# Changing a minibinder against a BON domain protein

The target is a BON domain protein from Planctomycetia.

Target sequence: MLLEASPAATAVAKNEAARAAIDETLVARIERIVRCRTGGRIRDLRVDVSEKRVVISGQTTTYYAKQLVTHAALDEIRDRALTNAIEVQ

Starting binder: MSLDELVDELYKAVDKVSDEENKSDVERLRRVAAKFLREAEEEGPPPSPTRVAIGLVQLLKSEFEEFREVLDEFMRFLERELERERRRERRS

The predicted pose of the binder on its target:
Amino acid sequence: MLLEASPAATAVAKNEAARAAIDETLVARIERIVRCRTGGRIRDLRVDVSEKRVVISGQTTTYYAKQLVTHAALDEIRDRALTNAIEVQ
Amino acid sequence: MSLDELVDELYKAVDKVSDEENKSDVERLRRVAAKFLREAEEEGPPPSPTRVAIGLVQLLKSEFEEFREVLDEFMRFLERELERERRRERRS
């Protein structure tokens, strides 16, 4: 059984779907460019996107590779803060 | 400015906010900076000294939240230096 949604509830659901699609695209772009720029030096790379923040985590052996992650990710982020949570072992 | 001069200026800025409570963090910051700089040199021909320093400050902001204000201010200085370099490149 399908319940008829109010116009306001339908608009909210549509906005959330559009935002989720943008977030999925952003995650994929960041993952791709980070892997490319770091030459695969980041183990267990994970990108988590929220409304206000992008958090990137993983492990590497150099601070230089960690900074490459920051540089690459900042090119892709518009309206969100970046937290680089890569662990340098 | 040379990379050594930029790094010296960064260390001076951090030292100005140093105290007994953060002294060990300042020492760790210097060790992280030194490691990054060695790694950057090993990666081949660097970009300009200012671009290397910008990368260093971005890294230090991610490693040391307690120094965010001084690092943000130093970043603004570096951005001005980068713009000066871009203007000189266009003129030559």
């Amino acid at each position: 059984m399908l319940l008829e949604a109010s116009p306001a509830a339908t608009a909210v659901a549509k906005n959330e779907a559009a935002r989720a699609a943008i977030d999925e695209t952003l995650v994929a772009r960041i993952e791709r460019i980070v892997r490319c720029r770091t030459g695969g030096r980041i183990r267990d790379l994970r990108v988590d996107v929220s409304e206000k923040r992008v958090v990137i985590s993983g492990q590497t052996t150099t601070y230089y590779a960690k900074q490459l992650v920051t540089h690459a990710a900042l090119d892709e982020i518009r309206d969100r803060a970046l937290t680089n949570a890569i662990e340098v072992q | 400015m040379s990379l050594d001069e930029l790094v010296d200026e960064l260390y001076k800025a951090v030292d100005k906010v140093s105290d007994e409570e953060n002294k060990s963090d300042v020492e760790r910051l210097r060790r992280v900076a030194a490691k990054f700089l060695r790694e950057a040199e090993e990666e081949g021909p660097p970009p300009s000294p200012t671009r290397v320093a910008i990368g260093l400050v971005q890294l230090l902001k991610s490693e040391f939240e307690e120094f965010r204000e001084v690092l943000d201010e130093f970043m603004r200085f570096l951005e001005r230096e980068l713009e000066r370099e871009r203007r000189r490149e266009r003129r030559s």

All structures and shifts in binding here come from computation, not measurement.

## Round 1

Q: The binder's Val32, in helix 2, packs against the target's Tyr63. Does Val32Pro make the association less stable?

A: Yes, far less stable in the prediction, and the starting design remains the current lead. No reliable binding pose emerges. Proline lacks a backbone amide hydrogen and probably distorts the helix.

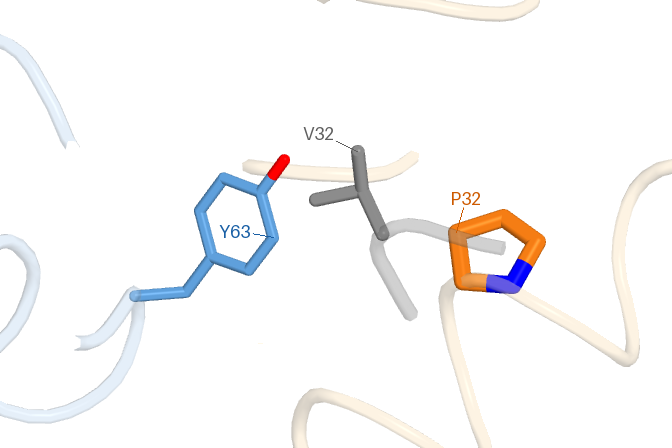
Val32Pro beside target Tyr63, with the old side chain gray, the new one orange and target residues blue. Each close-up shows one of several predicted models, with close polar atoms joined by dashes; the text counts only contacts that most of the models share.

## Round 2

Q: The binder's Glu43 (helix 2) forms a salt bridge with target Arg41 and rests on Tyr64. Its Leu59 (helix 3) lies against target Tyr63 and Lys66, with a backbone hydrogen bond to Gln67. With Glu43Gln/Leu59Phe, is binding tightened or loosened?

A: Greatly loosened, by the look of the model, which finds no convincing pose. The lost charge, the added bulk or both could be responsible.

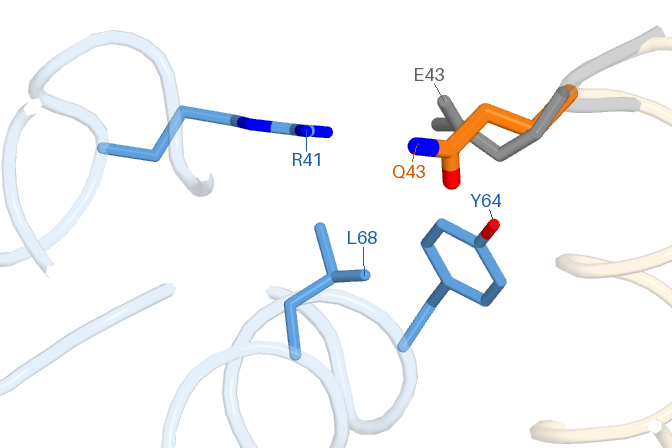
Glu43Gln overlaid on the earlier pose, with target Arg41, Tyr64 and Leu68.

## Round 3

Q: The binder's Lys35, in helix 2, hydrogen-bonds to the backbone of target Thr61 and leans on Tyr63. Could Lys35Arg boost binding?

A: Yes, predicted binding improves, and this variant becomes the current lead. Arginine keeps the same partners, so the contacts alone do not explain the gain. Its flat guanidinium group may suit the backbone carbonyl and neighboring ring better.

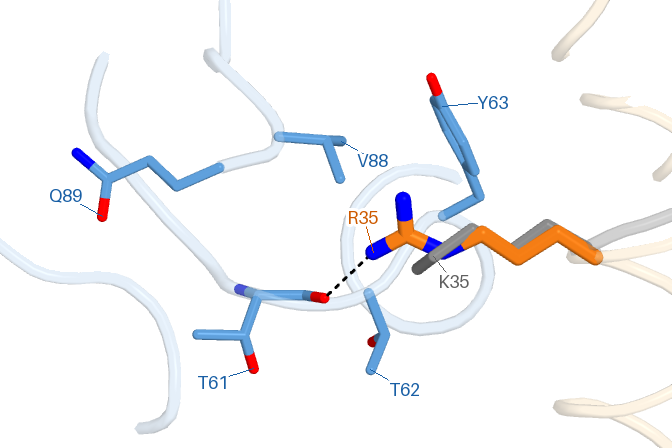
Lys35Arg with target Thr61, Thr62 and Tyr63.

## Round 4

Q: The binder's Phe36 (helix 2) packs against target Tyr63, Tyr64 and Gln67, while its Gly55 (helix 3) only grazes Gln67. Does Phe36Tyr/Gly55Ser make the association less stable?

A: No, the modelled association becomes more stable, and both changes join Arg35 in the current lead. Tyr36 retains the ring's contacts. Ser55 hydrogen-bonds to target Gln67 and His71, and its backbone also bonds to Gln67.

Nearby, the binder's Leu59 trades its backbone bond to Gln67 for packing, and its Gln58 loses a hydrogen bond to Gln67 and packing on target Thr70. Serine's new bonds may help, but neither change is tested alone.

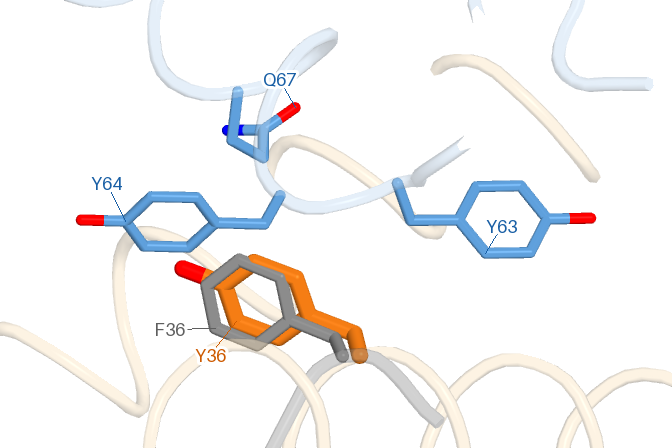
Phe36Tyr with target Tyr63, Tyr64 and Gln67.

## Round 5

Q: In binder helix 3, Gln58 now just brushes target Gln67, Thr70, His71 and Leu74. The binder's Glu63 touches target Tyr63 and forms a salt bridge with Lys66. Does Gln58Asn/Glu63Leu tighten or loosen binding?

A: It loosens predicted binding sharply, leaving no dependable pose. Leucine cannot keep the salt bridge, a plausible cause, though the shorter side chain at 58 may contribute.

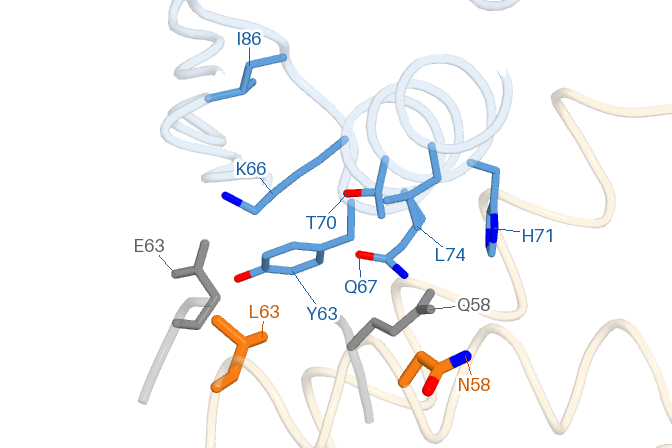
Gln58Asn/Glu63Leu with target Tyr63, Lys66, Gln67, Thr70, His71 and Leu74.

## Round 6

Q: The binder's Glu43 pairs with target Arg41 and packs on Tyr64. Could Glu43Trp raise affinity?

A: No, computed affinity falls a long way, and the current lead stands. Tryptophan packs against target Arg41, Tyr64 and Leu68, but the salt bridge disappears, as does a hydrogen bond from binder Ser55 to target Gln67. Extra packing apparently cannot replace these polar interactions.

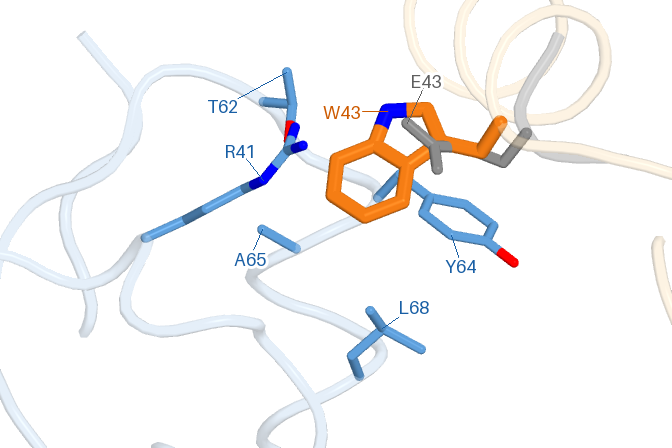
Glu43Trp with target Arg41, Tyr64 and Leu68.

## Round 7

Q: The binder's Tyr36 sits against target Tyr63, Tyr64 and Gln67, and its Glu43 contacts Arg41 and Tyr64. Does Tyr36Met/Glu43Pro destabilize the complex?

A: Yes, it is predicted to be much less stable, with no trustworthy pose. The pair removes a ring and a charge, and proline may disturb helix 2. Their effects cannot be separated.

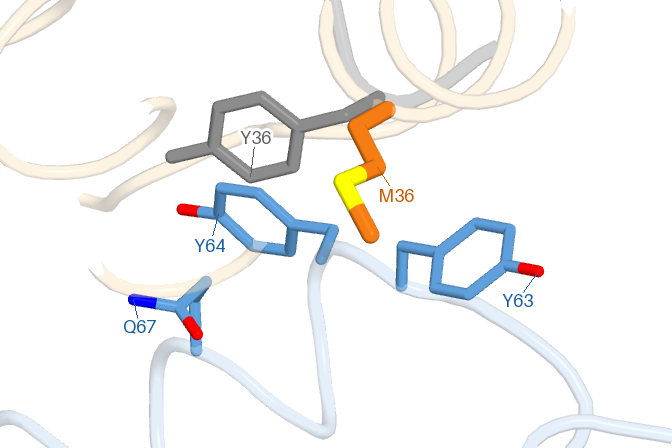
Tyr36Met placed on the earlier pose, with target Tyr63, Tyr64 and Gln67.

## Round 8

Q: The binder's Ser24, in helix 2, has no lasting contact with the target. With Ser24Ala, is binding tightened or loosened?

A: Seemingly neither, according to the prediction, and the current lead keeps serine. Alanine makes no steady contact either, which probably explains why the swap matters so little.

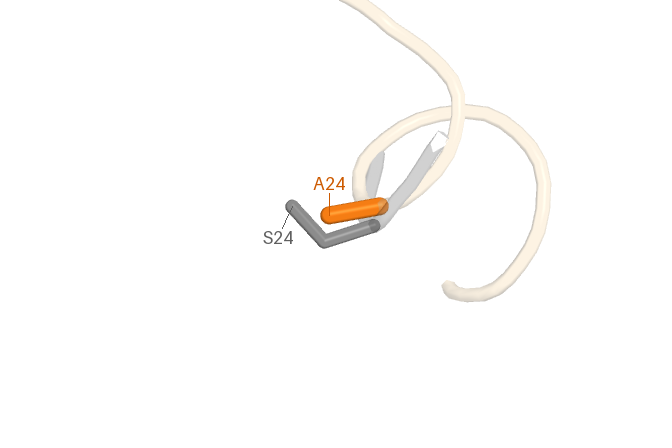
Ser24Ala, with no target residue near enough to draw.

## Round 9

Q: The binder's Arg35 bonds to the backbone of target Thr61 and packs on Tyr63. Its Ser55 hydrogen-bonds to target Gln67 and His71. Could Arg35Val/Ser55Leu boost binding?

A: No, expected binding drops steeply, and the model cannot place the binder with confidence. Neither new side chain can hydrogen-bond. Valine also has less reach, and leucine may crowd the target, so either could be at fault.

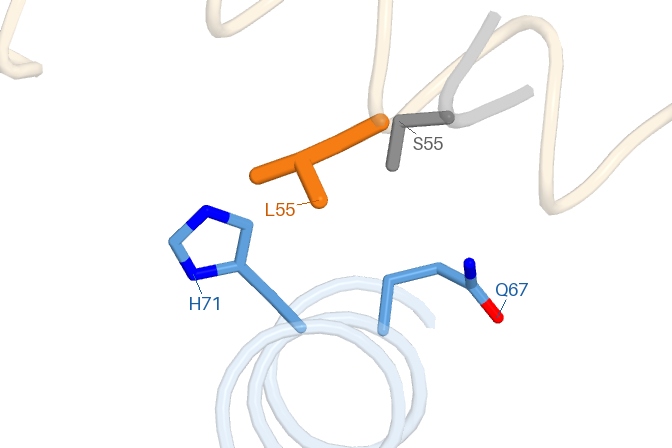
Ser55Leu with target Gln67 and His71.

## Round 10

Q: The binder's Glu63 lies against target Tyr63 and pairs with Lys66. Does Glu63Trp make the association less stable?

A: Yes, markedly so in the model, and no credible pose remains. This single change suggests that a large, neutral ring is a poor substitute for a carboxylate beside the positive lysine.

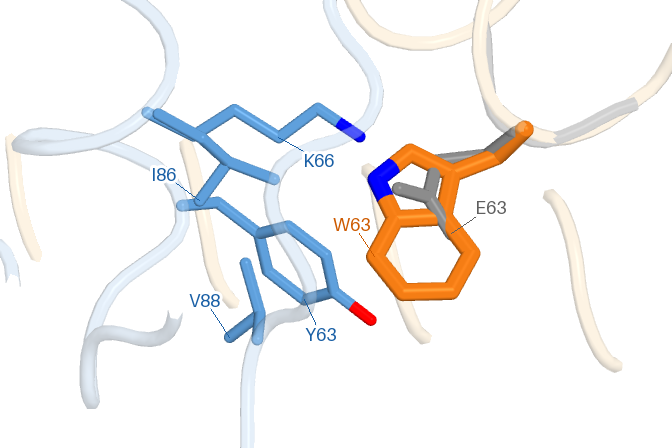
Glu63Trp overlaid on the earlier pose, with target Tyr63, Lys66, Ile86 and Val88.

## Round 11

Q: The binder's Leu59 nestles against target Tyr63, Lys66 and Gln67. Does Leu59Trp tighten or loosen binding?

A: Predicted binding is far looser, and the pose becomes uncertain. Tryptophan is also hydrophobic, so size and shape are the likely problem, as they may be for phenylalanine in round 2.

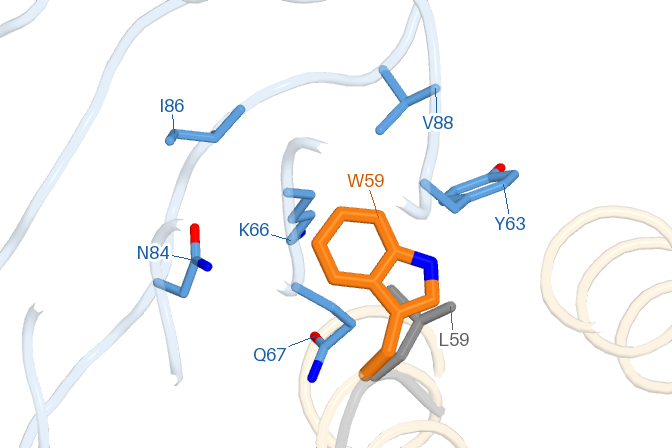
Leu59Trp set on the earlier pose, with target Tyr63, Lys66 and Gln67.

## Round 12

Q: The ring of binder Tyr36 meets target Tyr63, Tyr64 and Gln67. Could Tyr36Arg strengthen binding?

A: No, it is expected to weaken binding severely, and no reliable pose is found. A flexible, charged side chain probably fits this largely aromatic patch less well than a ring.

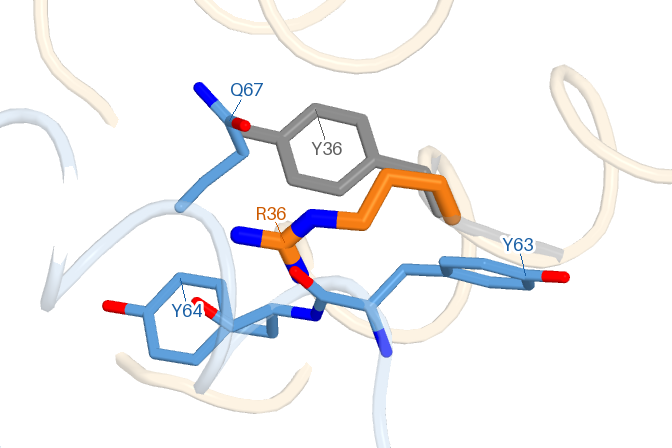
Tyr36Arg overlaid on the earlier pose, with target Tyr63, Tyr64 and Gln67.

## Round 13

Q: The binder's Glu43 and Glu63 form salt bridges with target Arg41 and Lys66, and pack on Tyr64 and Tyr63, respectively. Does Glu43Ile/Glu63Met destabilize the association?

A: Yes, computed stability falls heavily, with no well-defined pose. Neither hydrophobic replacement can form a salt bridge, which is the likely reason, though the share of each is unknown.

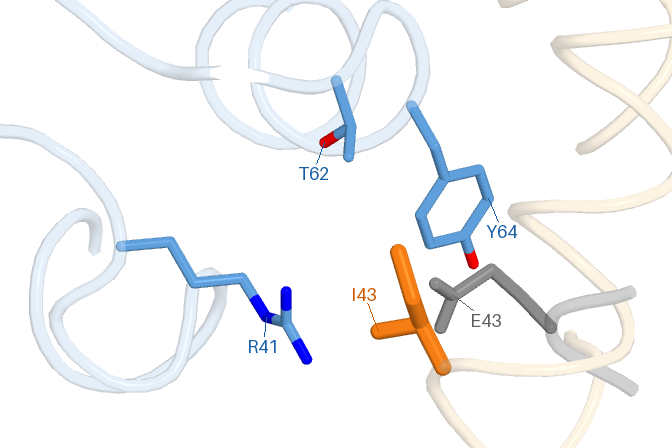
Glu43Ile with target Arg41, Thr62 and Tyr64.

## Round 14

Q: Binder Tyr36 spans target Tyr63, Tyr64 and Gln67. With Tyr36Val, is binding tightened or loosened?

A: Greatly loosened, judging by the prediction, which offers no convincing pose. Valine is probably too short to cover the patch and is a weak helix former. Together with round 12, this points to a preference for an aromatic ring.

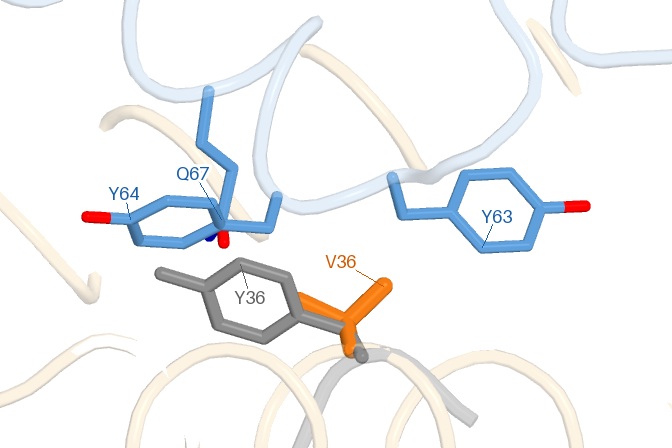
Tyr36Val with target Tyr63, Tyr64 and Gln67.

## Round 15

Q: The binder's Glu39, in helix 2, packs on target Thr62 and Tyr63 and hydrogen-bonds to the backbone of Tyr63 and Tyr64. Its Glu43 contacts target Arg41 and Tyr64. Could Glu39Ile/Glu43Met boost affinity?

A: No, predicted affinity is much lower, and the binder has no dependable placement. These side chains can supply neither the bonds to the target's backbone nor the salt bridge, and either loss might suffice.

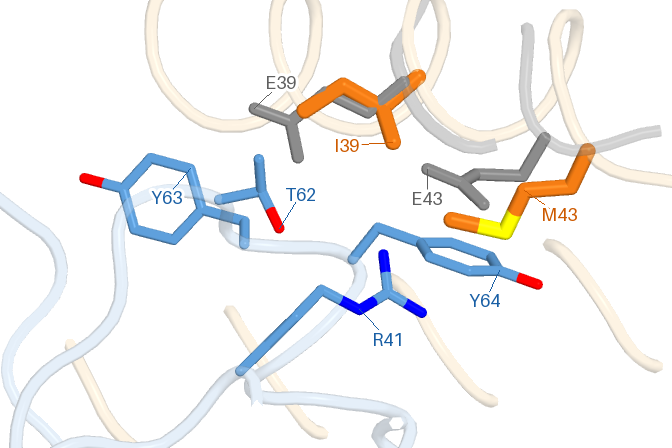
Glu39Ile/Glu43Met placed on the earlier pose, with target Arg41, Thr62, Tyr63 and Tyr64.

## Round 16

Q: Binder Glu43 rests on target Tyr64 and forms its salt bridge with Arg41. Does Glu43Lys make the association less stable?

A: Yes, the modelled association is less stable, and the current lead stays. Lysine still packs on Tyr64 but puts a positive charge near Arg41. Every replacement tried here gives up the negative charge, which probably matters. The contacts do not fully explain why lysine costs less than tryptophan.

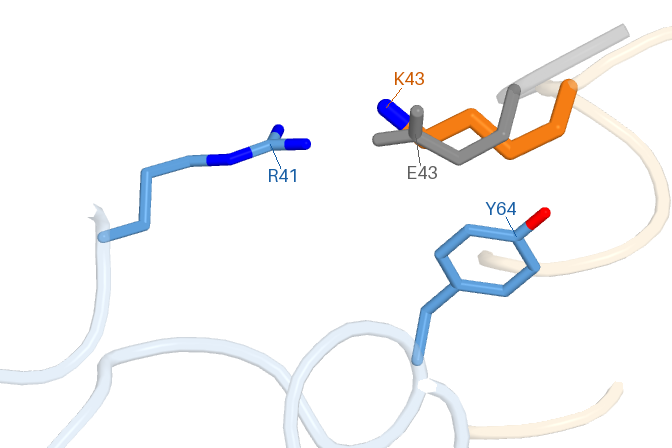
Glu43Lys with target Arg41 and Tyr64.

## Round 17

Q: The binder's Arg35 engages the target's Thr61 backbone and Tyr63, and its Leu59 packs on Tyr63, Lys66 and Gln67. Does Arg35Met/Leu59Lys tighten or loosen binding?

A: Binding looks far looser in the model, with no trustworthy pose. Methionine cannot donate arginine's hydrogen bond, and lysine would bring a like charge toward target Lys66. Either or both may explain the drop.

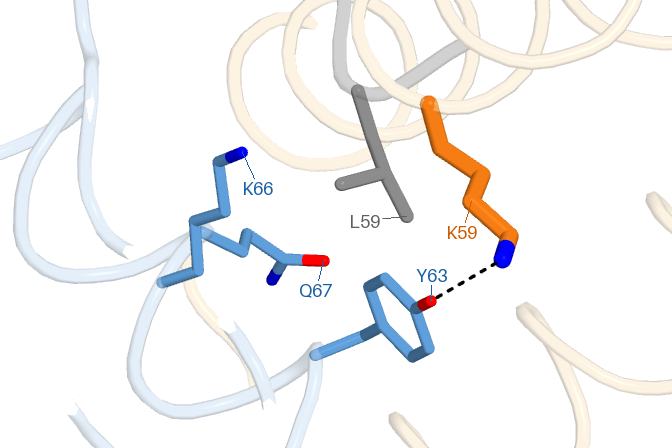
Leu59Lys with target Tyr63, Lys66 and Gln67.

## Round 18

Q: Binder Glu39 touches target Thr62 and Tyr63 and bonds to the backbone of Tyr63 and Tyr64. Could Glu39Arg boost binding?

A: No, predicted binding is greatly reduced, and no credible pose emerges. The target's backbone amides at this helix start likely need a hydrogen-bond acceptor, a role that neither arginine nor the earlier isoleucine can fill.

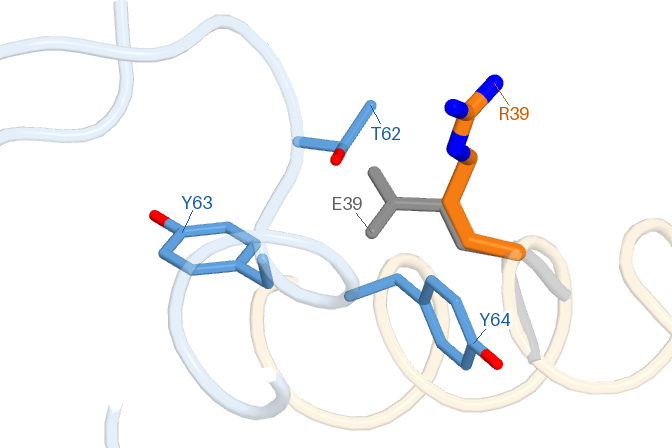
Glu39Arg overlaid on the earlier pose, with target Thr62, Tyr63 and Tyr64.

## The resulting design

The best design is the lead from round 4, carrying Lys35Arg/Phe36Tyr/Gly55Ser. It has a confidently modelled interface and is predicted to bind better than the starting design.

Final binder: MSLDELVDELYKAVDKVSDEENKSDVERLRRVAARYLREAEEEGPPPSPTRVAISLVQLLKSEFEEFREVLDEFMRFLERELERERRRERRS

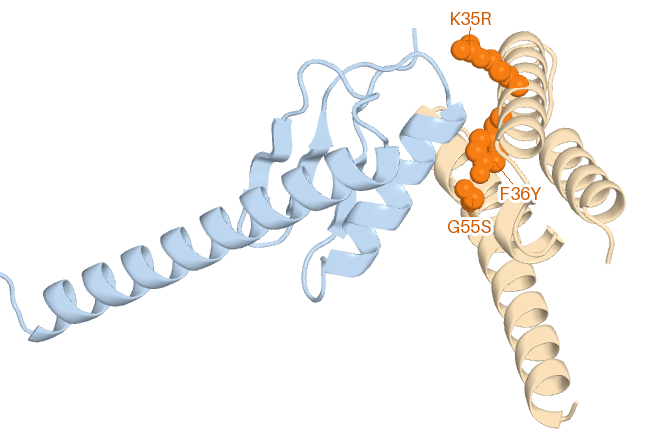
The whole final complex, with the target pale blue, the binder pale orange and the changed side chains as orange spheres.

## What this target wants from a binder

The predictions favor binder helices 2 and 3 packed around target Tyr63, Tyr64 and Gln67. On the binder, that means an aromatic ring at 36 and a medium-sized hydrophobic side chain, leucine, at 59, supported by Val32 and Ala40.

They also favor matched polar partners. Binder Glu43 and Glu63 pair with target Arg41 and Lys66, Glu39 bonds to the backbone of Tyr63 and Tyr64, and arginine does better than lysine at 35, facing the Thr61 backbone. The binder's small, polar Ser55 reaches target Gln67 and His71, though its benefit is seen only together with Tyr36. Binder Ser62 also hydrogen-bonds to target Lys66, but its importance is untested.

The predictions argue against proline at 32, valine or arginine at 36, a bulky ring at 59, and replacing the glutamates at 39, 43 or 63 with hydrophobic or positive side chains.